# A nanobody against an EVE domain-containing protein

The target is an EVE domain-containing protein from the TACK group.

Target sequence: MNYWTLVGTLDNWMIGIERGVWGVRERARPLWGKVQPGDKVVFYAVKTGVLGYGTVEGKFESREPLWPKEKERGEPIWPLRLKIRVEKVFGEPKKKPAKMLVGFAINKLDPETFREIAR

Starting nanobody, numbered sequentially along the chain: QVQLVESGGGSAQPGGSLRLSCAVSGSIFGIFLMGWFRQAPGKQRELVARISSSGRFINYADSVKGRFTISRDNGWNTVYLQSNSLKPEDSAVYYCNVLDVDIDPPKIYSYWGQGTQVTVSS

Predicted starting complex, target first:
């Protein structure tokens, strides 16, 4: 079981959490490929904080637009998808732990840091 | 059912002020973010300001930072936007937005007001 931080904008997260799905760009394929069903994920929104967490239920690729920017362009921006069971959405965004990495679309997360966020 | 009641829109002179308010009522679980978006003719809707339930997290669009102040009345689920030093480019329909959180199962619900017009004369 691995733990990951998924990074995006608040507006995209509102849709992703509602639909139980997340998407990343083609360039993230190496890390997306390492994510497995049963892994835990943290939802991080840039300039806002940690919104919640969940469990990966599956992976798939899709060209069907889901986010507004994709629908405007008529092509997928984030074709590498994760099916997510949303376990918790916090009543207020939590401050990012100092040791949590957010430099990529998908970042490896330390299990103890995940437990601290999920407490 | 959830209702958002917006008020405080109208006309202003350049350099003037308006105070927008939005009251949320109905079957809500727990509001975690409230805020304001705006849309001018021919433009995409854009964030103006958002505030968390504690007031600890506040986000402003760069175009309004230092001129607009968002605040919240926790007792009445009401959010305010004090809009100072108004410019003609602030003219838009302003929409209240509320993010409501259910805890079992966890879901975020997004609610929008009908909009209130702000017009700043040139």
């Amino acid at each position: 079981m691995n733990y990951w931080t998924l990074v995006g904008t608040l507006d995209n997260w509102m849709i992703g959490i509602e639909r139980g799905v997340w998407g990343v760009r083609e360039r993230a394929r190496p890390l997306w490929g390492k994510v497995q069903p049963g892994d835990k994920v943290v939802f991080y929104a840039v300039k806002t904080g940690v919104l919640g967490y969940g469990t990966v239920e599956g992976k798939f690729e899709s060209r069907e637009p889901l986010w507004p920017k994709e629908k405007e362009r008529g092509e997928p921006i984030w074709p590498l998808r994760l099916k997510i069971r949303v376990e918790k959405v916090f009543g207020e965004p939590k401050k990012k732990p100092a040791k949590m990495l957010v430099g990529f679309a998908i970042n490896k997360l330390d299990p103890e840091t995940f437990r601290e966020i999920a407490r | 059912q959830v209702q958002l009641v917006e008020s405080g829109g109208g006309s202003a002179q350049p350099g003037g002020s308006l105070r927008l308010s939005c009251a949320v009522s109905g079957s809500i679980f727990g509001i975690f973010l409230m805020g304001w978006f705006r849309q001018a003719p021919g433009k995409q809707r854009e964030l103006v300001a958002r505030i968390s339930s504690s007031g600890r997290f506040i986000n402003y669009a760069d175009s309004v930072k230092g001129r607009f102040t968002i605040s919240r009345d926790n007792g009445w689920n009401t959010v305010y936007l004090q809009s100072n030093s108004l410019k003609p480019e602030d003219s838009a329909v302003y929409y209240c937005n509320v993010l409501d959180v259910d805890i079992d199962p966890p879901k975020i619900y997004s609610y929008w007001g009908q909009g209130t017009q702000v017009t700043v004369s040139s």

Every structure and binding outcome here is computed, not measured.

## Arginine for Gly30, threonine for Ile103

The predicted outcome of arginine in place of the nanobody's Gly30 (CDR1) and threonine in place of Ile103 (CDR3) is a gain in binding. The starting design has no reliable docking position, whereas this variant settles with Arg30 against the target's loop residue Gly91. Thr103 makes no lasting contact. Credit cannot be divided, and both mutations enter the running best.

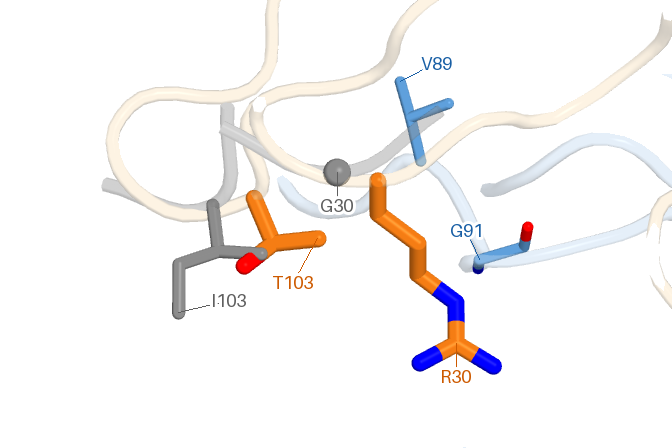
Arg30 and Thr103 near the target's Val89 and Gly91, with old side chains gray, new ones orange and target residues blue. Here and below, any dashes link polar atoms that lie close in one sampled model; some don't hold up in repeat predictions, and the text doesn't count them.

## Asparagine for Ser53, arginine for Phe57

Asparagine in place of Ser53 and arginine in place of Phe57, both in CDR2, strengthen predicted binding. Ser53 only grazes the target's Gly91 and Glu92, while Asn53 rests on Glu92 with a backbone hydrogen bond. Phe57 lies against the target's Thr48 and Pro93; Arg57 keeps Pro93 and hydrogen-bonds to the Thr48 backbone. The nanobody's Val101 also reaches Gly91. The polar anchors plausibly help, and both mutations stay.

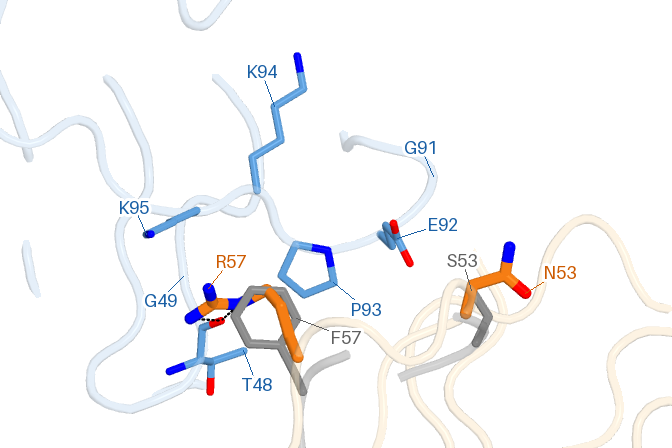
Asn53 and Arg57 with the target's Thr48, Glu92 and Pro93.

## Leucine for Ile108

When leucine is modeled in place of Ile108 in CDR3, the complex is greatly destabilized. Ile108 covers a hydrophobic patch formed by the target's helical Met14 and strand residue Val89, but the variant cannot be placed reliably. The contacts do not explain so large a response to an isomer. Ile108 stays.

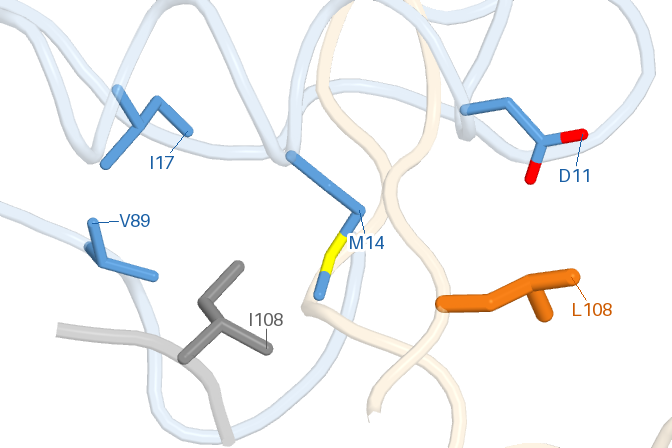
Leu108, overlaid on the earlier pose, near the target's Met14, Ile17 and Val89.

## Phenylalanine for Ile31, tyrosine for Arg50

Phenylalanine in place of Ile31 (CDR1) and tyrosine in place of Arg50 (CDR2) bring a large predicted loss of binding. Ile31 brushes the target's Gly91 and Arg50 leans on its Leu10; with the rings, no dependable complex emerges. Either may fit poorly, and neither is kept.

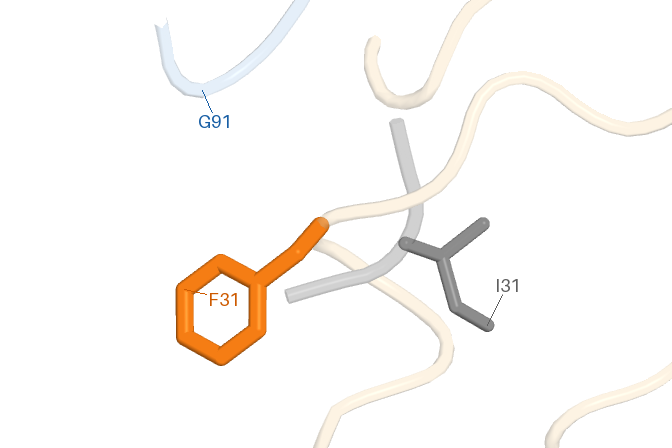
Phe31, overlaid on the earlier pose, beside the target's Gly91.

## Lysine for Arg30, isoleucine for Leu99

Lysine in place of Arg30 and isoleucine in place of Leu99 (CDR3) sharply weaken predicted binding. In the running best, Arg30 hydrogen-bonds to the target's Gly91 backbone and Leu99 touches its Met14. The variant has no settled position, suggesting that conserving charge and hydrophobicity is not enough at one or both sites. It is dropped.

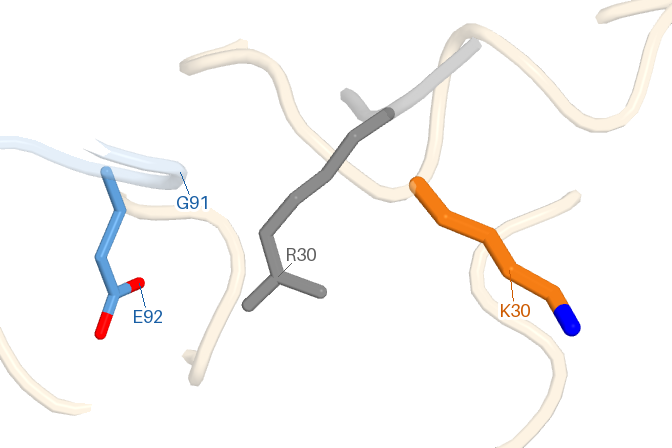
Lys30, overlaid on the earlier pose, near the target's Gly91 and Glu92.

## Leucine for Phe32, methionine for Leu33

Modeled with leucine in place of Phe32 and methionine in place of Leu33, both in CDR1, the complex is destabilized. Phe32 spans the target's Leu51 and its loop from Phe90 to Pro93, while Leu32 holds only Glu92 and Pro93. Met33 trades Pro93 for the target's Leu10 and Thr48, and the nanobody's Val101 leaves Gly91.

The nanobody's Arg50 gains a salt bridge to Asp11 and its Arg57 reaches Lys95, apparently without making up for the lost packing. The running best stands.

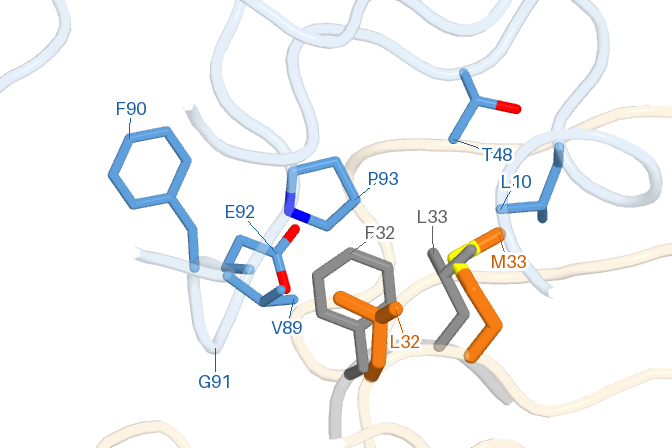
Leu32 and Met33 with the target's Leu10, Thr48, Glu92 and Pro93.

## Leucine for Arg30, tyrosine for Phe32

The computed outcome of leucine in place of Arg30 and tyrosine in place of Phe32 is a large loss of binding. No reliable pose remains. Leucine cannot supply arginine's hydrogen bond to the target's Gly91, and tyrosine's hydroxyl may crowd the site beside its Leu51. Either could be responsible, and both are discarded.

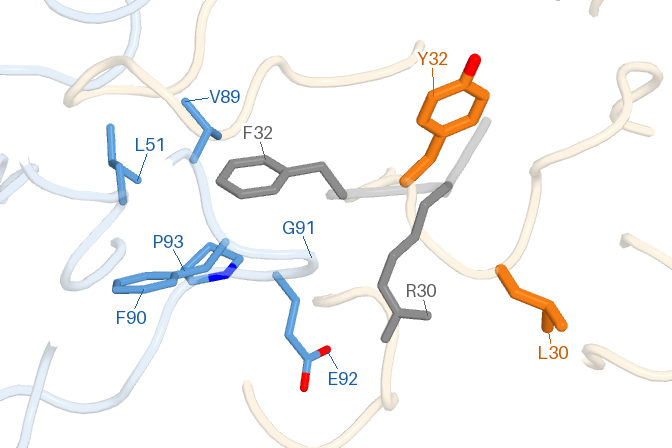
Leu30 and Tyr32, overlaid on the earlier pose, near the target's Leu51 and Phe90 to Pro93.

## Tyrosine for Phe29, leucine for Ile108

Tyrosine in place of Phe29 (CDR1) and leucine in place of Ile108 strengthen predicted binding. Leu108 covers the target's Met14 and Val89 as isoleucine does, and neither ring at 29 makes a persistent contact. Since Leu108 alone fares badly on the same background, Tyr29 appears to make the difference, though the contacts do not show how. Both are carried forward.

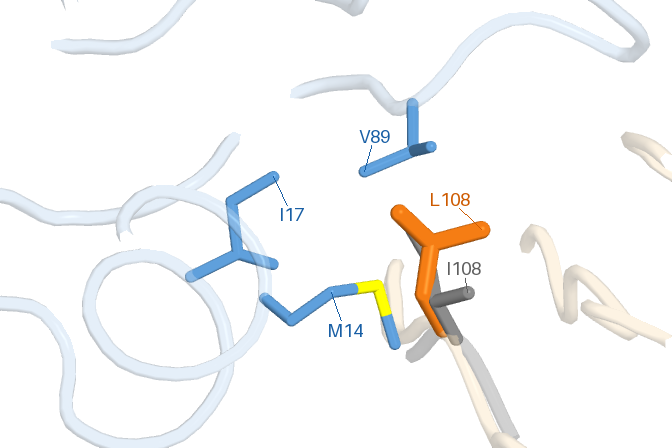
Leu108 with the target's Met14, Ile17 and Val89.

## Glutamine for Leu33, valine for Arg57

When glutamine is modeled in place of Leu33 and valine in place of Arg57, the complex is severely destabilized. Both original residues lie against the target's Pro93, and the variant no longer docks convincingly. Glutamine brings a polar group to a nonpolar contact, while valine lacks arginine's reach and its donors for the Thr48 backbone. Both could matter, and neither is kept.

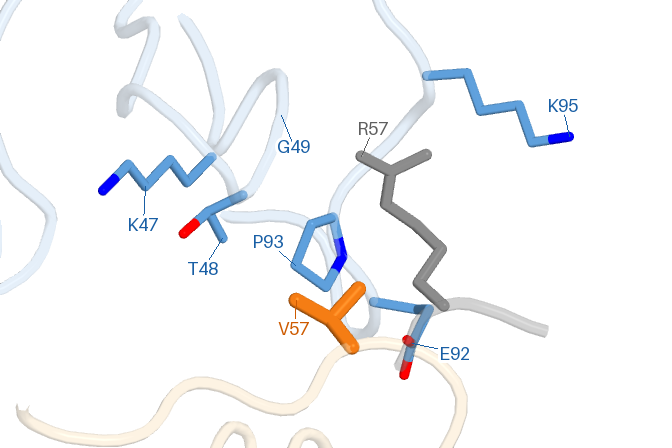
Val57 near the target's Thr48, Pro93 and Lys95.

## Threonine for Pro105

The predicted outcome of threonine in place of Pro105 in CDR3 is a gain in binding. Neither residue has a stable contact with the target, so the interface offers no explanation, although removing a proline could free the loop to adjust. Thr105 joins the running best.

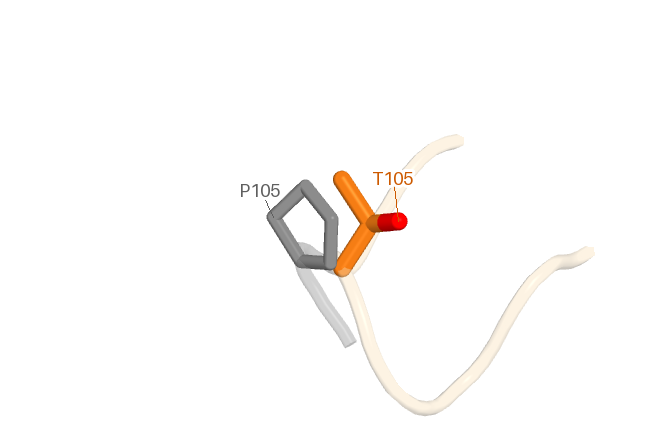
Thr105 in place of proline, with no target residue close enough to draw.

## Tyrosine for Phe32, isoleucine for Ser54

Tyrosine in place of Phe32 and isoleucine in place of Ser54 (CDR2) greatly weaken predicted binding. The variant finds no reliable position. Ser54 hydrogen-bonds to the target's Glu92 through both backbone and side chain, and isoleucine has no hydroxyl to offer. Tyr32 again comes with a partner, so its own effect remains uncertain. Both are dropped.

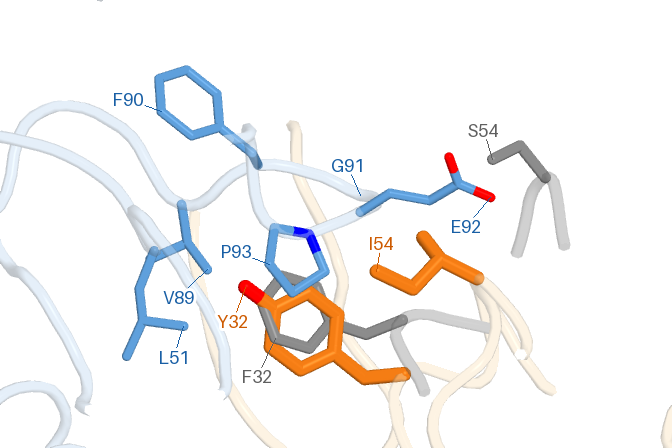
Tyr32 and Ile54, overlaid on the earlier pose, near the target's Leu51, Glu92 and Pro93.

## Tyrosine for Arg57, glycine for Tyr109

Modeled with tyrosine in place of Arg57 and glycine in place of Tyr109 (CDR3), the complex is strongly destabilized. Arg57 engages the target's Thr48 backbone, Pro93 and Lys95, whereas Tyr57 holds nothing steadily. The nanobody's Asn53 also loses its packing against Glu92, and its Leu108 leaves Val89. Position 109 skims the target's Met14 either way, which points toward 57, though glycine could loosen CDR3. The running best is unchanged.

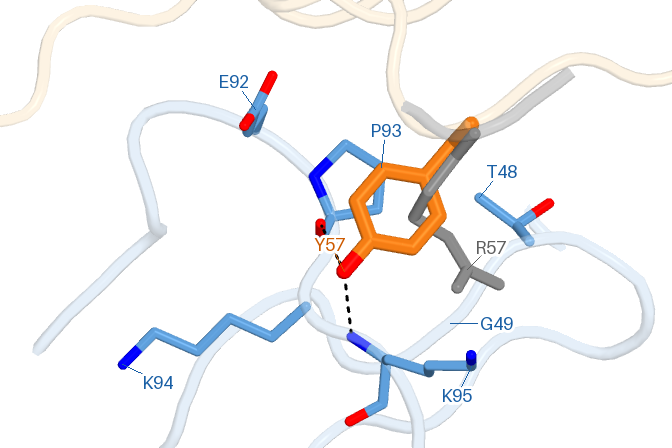
Tyr57 near the target's Thr48, Pro93 and Lys95.

## Tryptophan for Leu108

The outcome of tryptophan in place of Leu108 is a predicted gain in binding. The indole keeps leucine's contacts with the target's Met14 and Val89 and extends to Ile17. Elsewhere in CDR3, Thr103 now meets Val89, Pro106 meets Ile17 and Lys107 meets Glu18.

The nanobody's Phe32, Leu99 and Val101 give up Phe90, Leu10 and Val89 respectively, but broader coverage of the helix seems to outweigh that. Trp108 is kept.

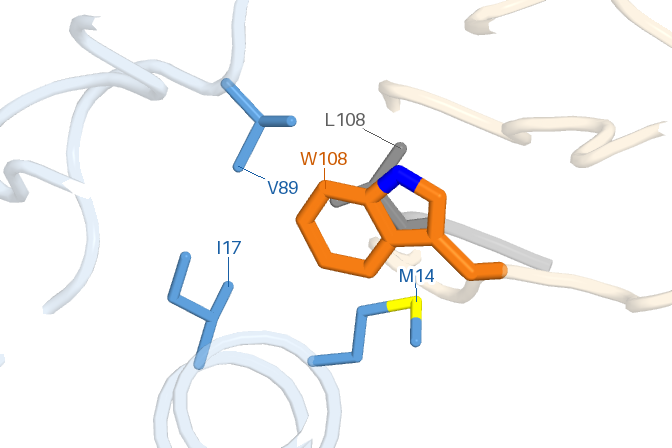
Trp108 with the target's Met14, Ile17 and Val89.

## Asparagine for Thr103

Asparagine in place of Thr103 sharply weakens predicted binding. Threonine rests against the target's Val89; asparagine instead hydrogen-bonds to the backbone of Val89 and Phe90, and the nanobody's Val101 loses Gly91. The new bonds probably fail to repay the lost packing and the cost of desolvating an amide. Thr103 stays.

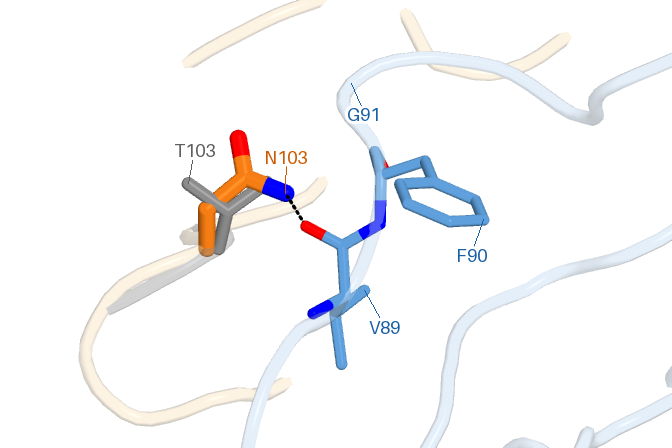
Asn103 with the target's Val89, Phe90 and Gly91.

## Histidine for Phe32, leucine for Asn59

When histidine is modeled in place of Phe32 and leucine in place of Asn59 (CDR2), the complex is destabilized. His32 stays against the target's Gly91 to Pro93 and adds hydrogen bonds to the Phe90 and Gly91 backbone, but loses Leu51. Leu59 sits more fully on the target's Lys47 than asparagine does, while the nanobody's Val101 leaves Gly91. Lost hydrophobic packing is a plausible cause, and neither mutation is kept.

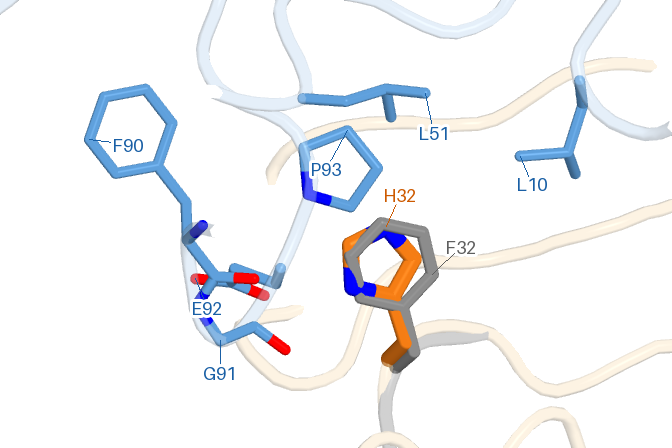
His32 with the target's Leu51 and Phe90 to Pro93.

## Asparagine for Arg57

The computed outcome of asparagine in place of Arg57 is a loss of binding. Asn57 preserves the hydrogen bond to the target's Thr48 backbone but gives up Pro93 and Lys95, and the nanobody's Asn53 loses its packing on Glu92. This suggests that arginine's long side chain contributes more than the bond alone. Arg57 stays.

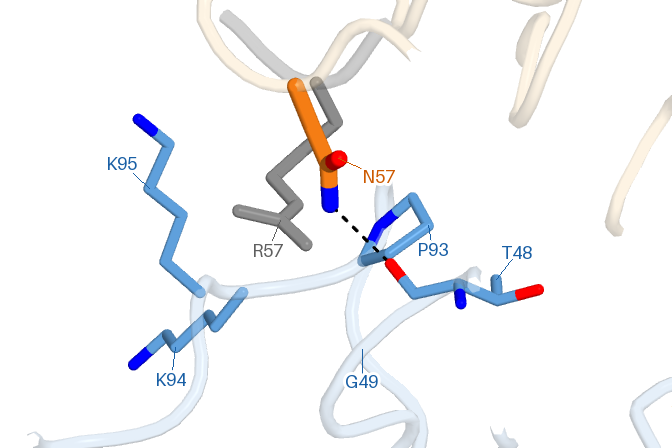
Asn57 with the target's Thr48, Pro93 and Lys95.

## The final design

The best design is the Trp108 variant, which also carries Tyr29, Arg30, Asn53, Arg57, Thr103 and Thr105. It is predicted to bind far better than the start, with a confidently modeled interface.

Final sequence: QVQLVESGGGSAQPGGSLRLSCAVSGSIYRIFLMGWFRQAPGKQRELVARISNSGRRINYADSVKGRFTISRDNGWNTVYLQSNSLKPEDSAVYYCNVLDVDTDTPKWYSYWGQGTQVTVSS

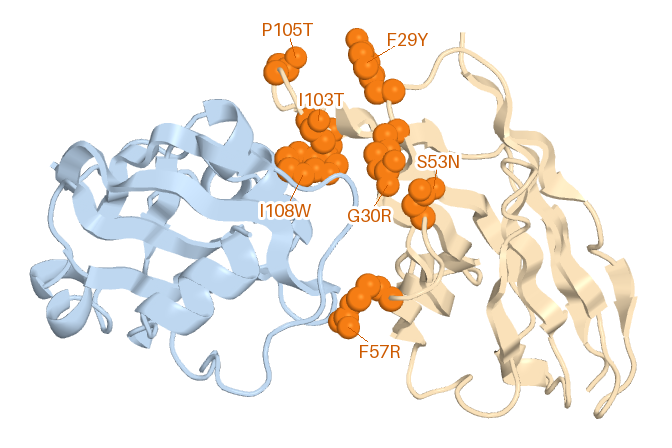
The final complex, with the target pale blue, the nanobody pale orange and side chains that differ from the start as orange spheres.

## What this target wants

Along the target's Gly91 to Pro93 loop, the predictions favor Arg30 against Gly91, hydrophobic Phe32 and Leu33 against Pro93, and small polar residues at 52 to 54 hydrogen-bonding to Glu92. Phe32 also reaches the target's Leu51, though it is never mutated alone. Position 57 suits a long donor, with arginine both bonding to the Thr48 backbone and lying along Pro93 and Lys95.

On the target's Met14, Ile17 and Val89 patch, they favor a large aromatic at 108, supported by Leu99, Thr103 and Pro106, with Lys107 forming a salt bridge to the target's Glu18.

They disfavor shortening Arg57, replacing Phe32 and trading packing for hydrogen bonds, as Asn103 does. Even conservative swaps deserve caution, since their predicted effect can depend on residues outside the interface.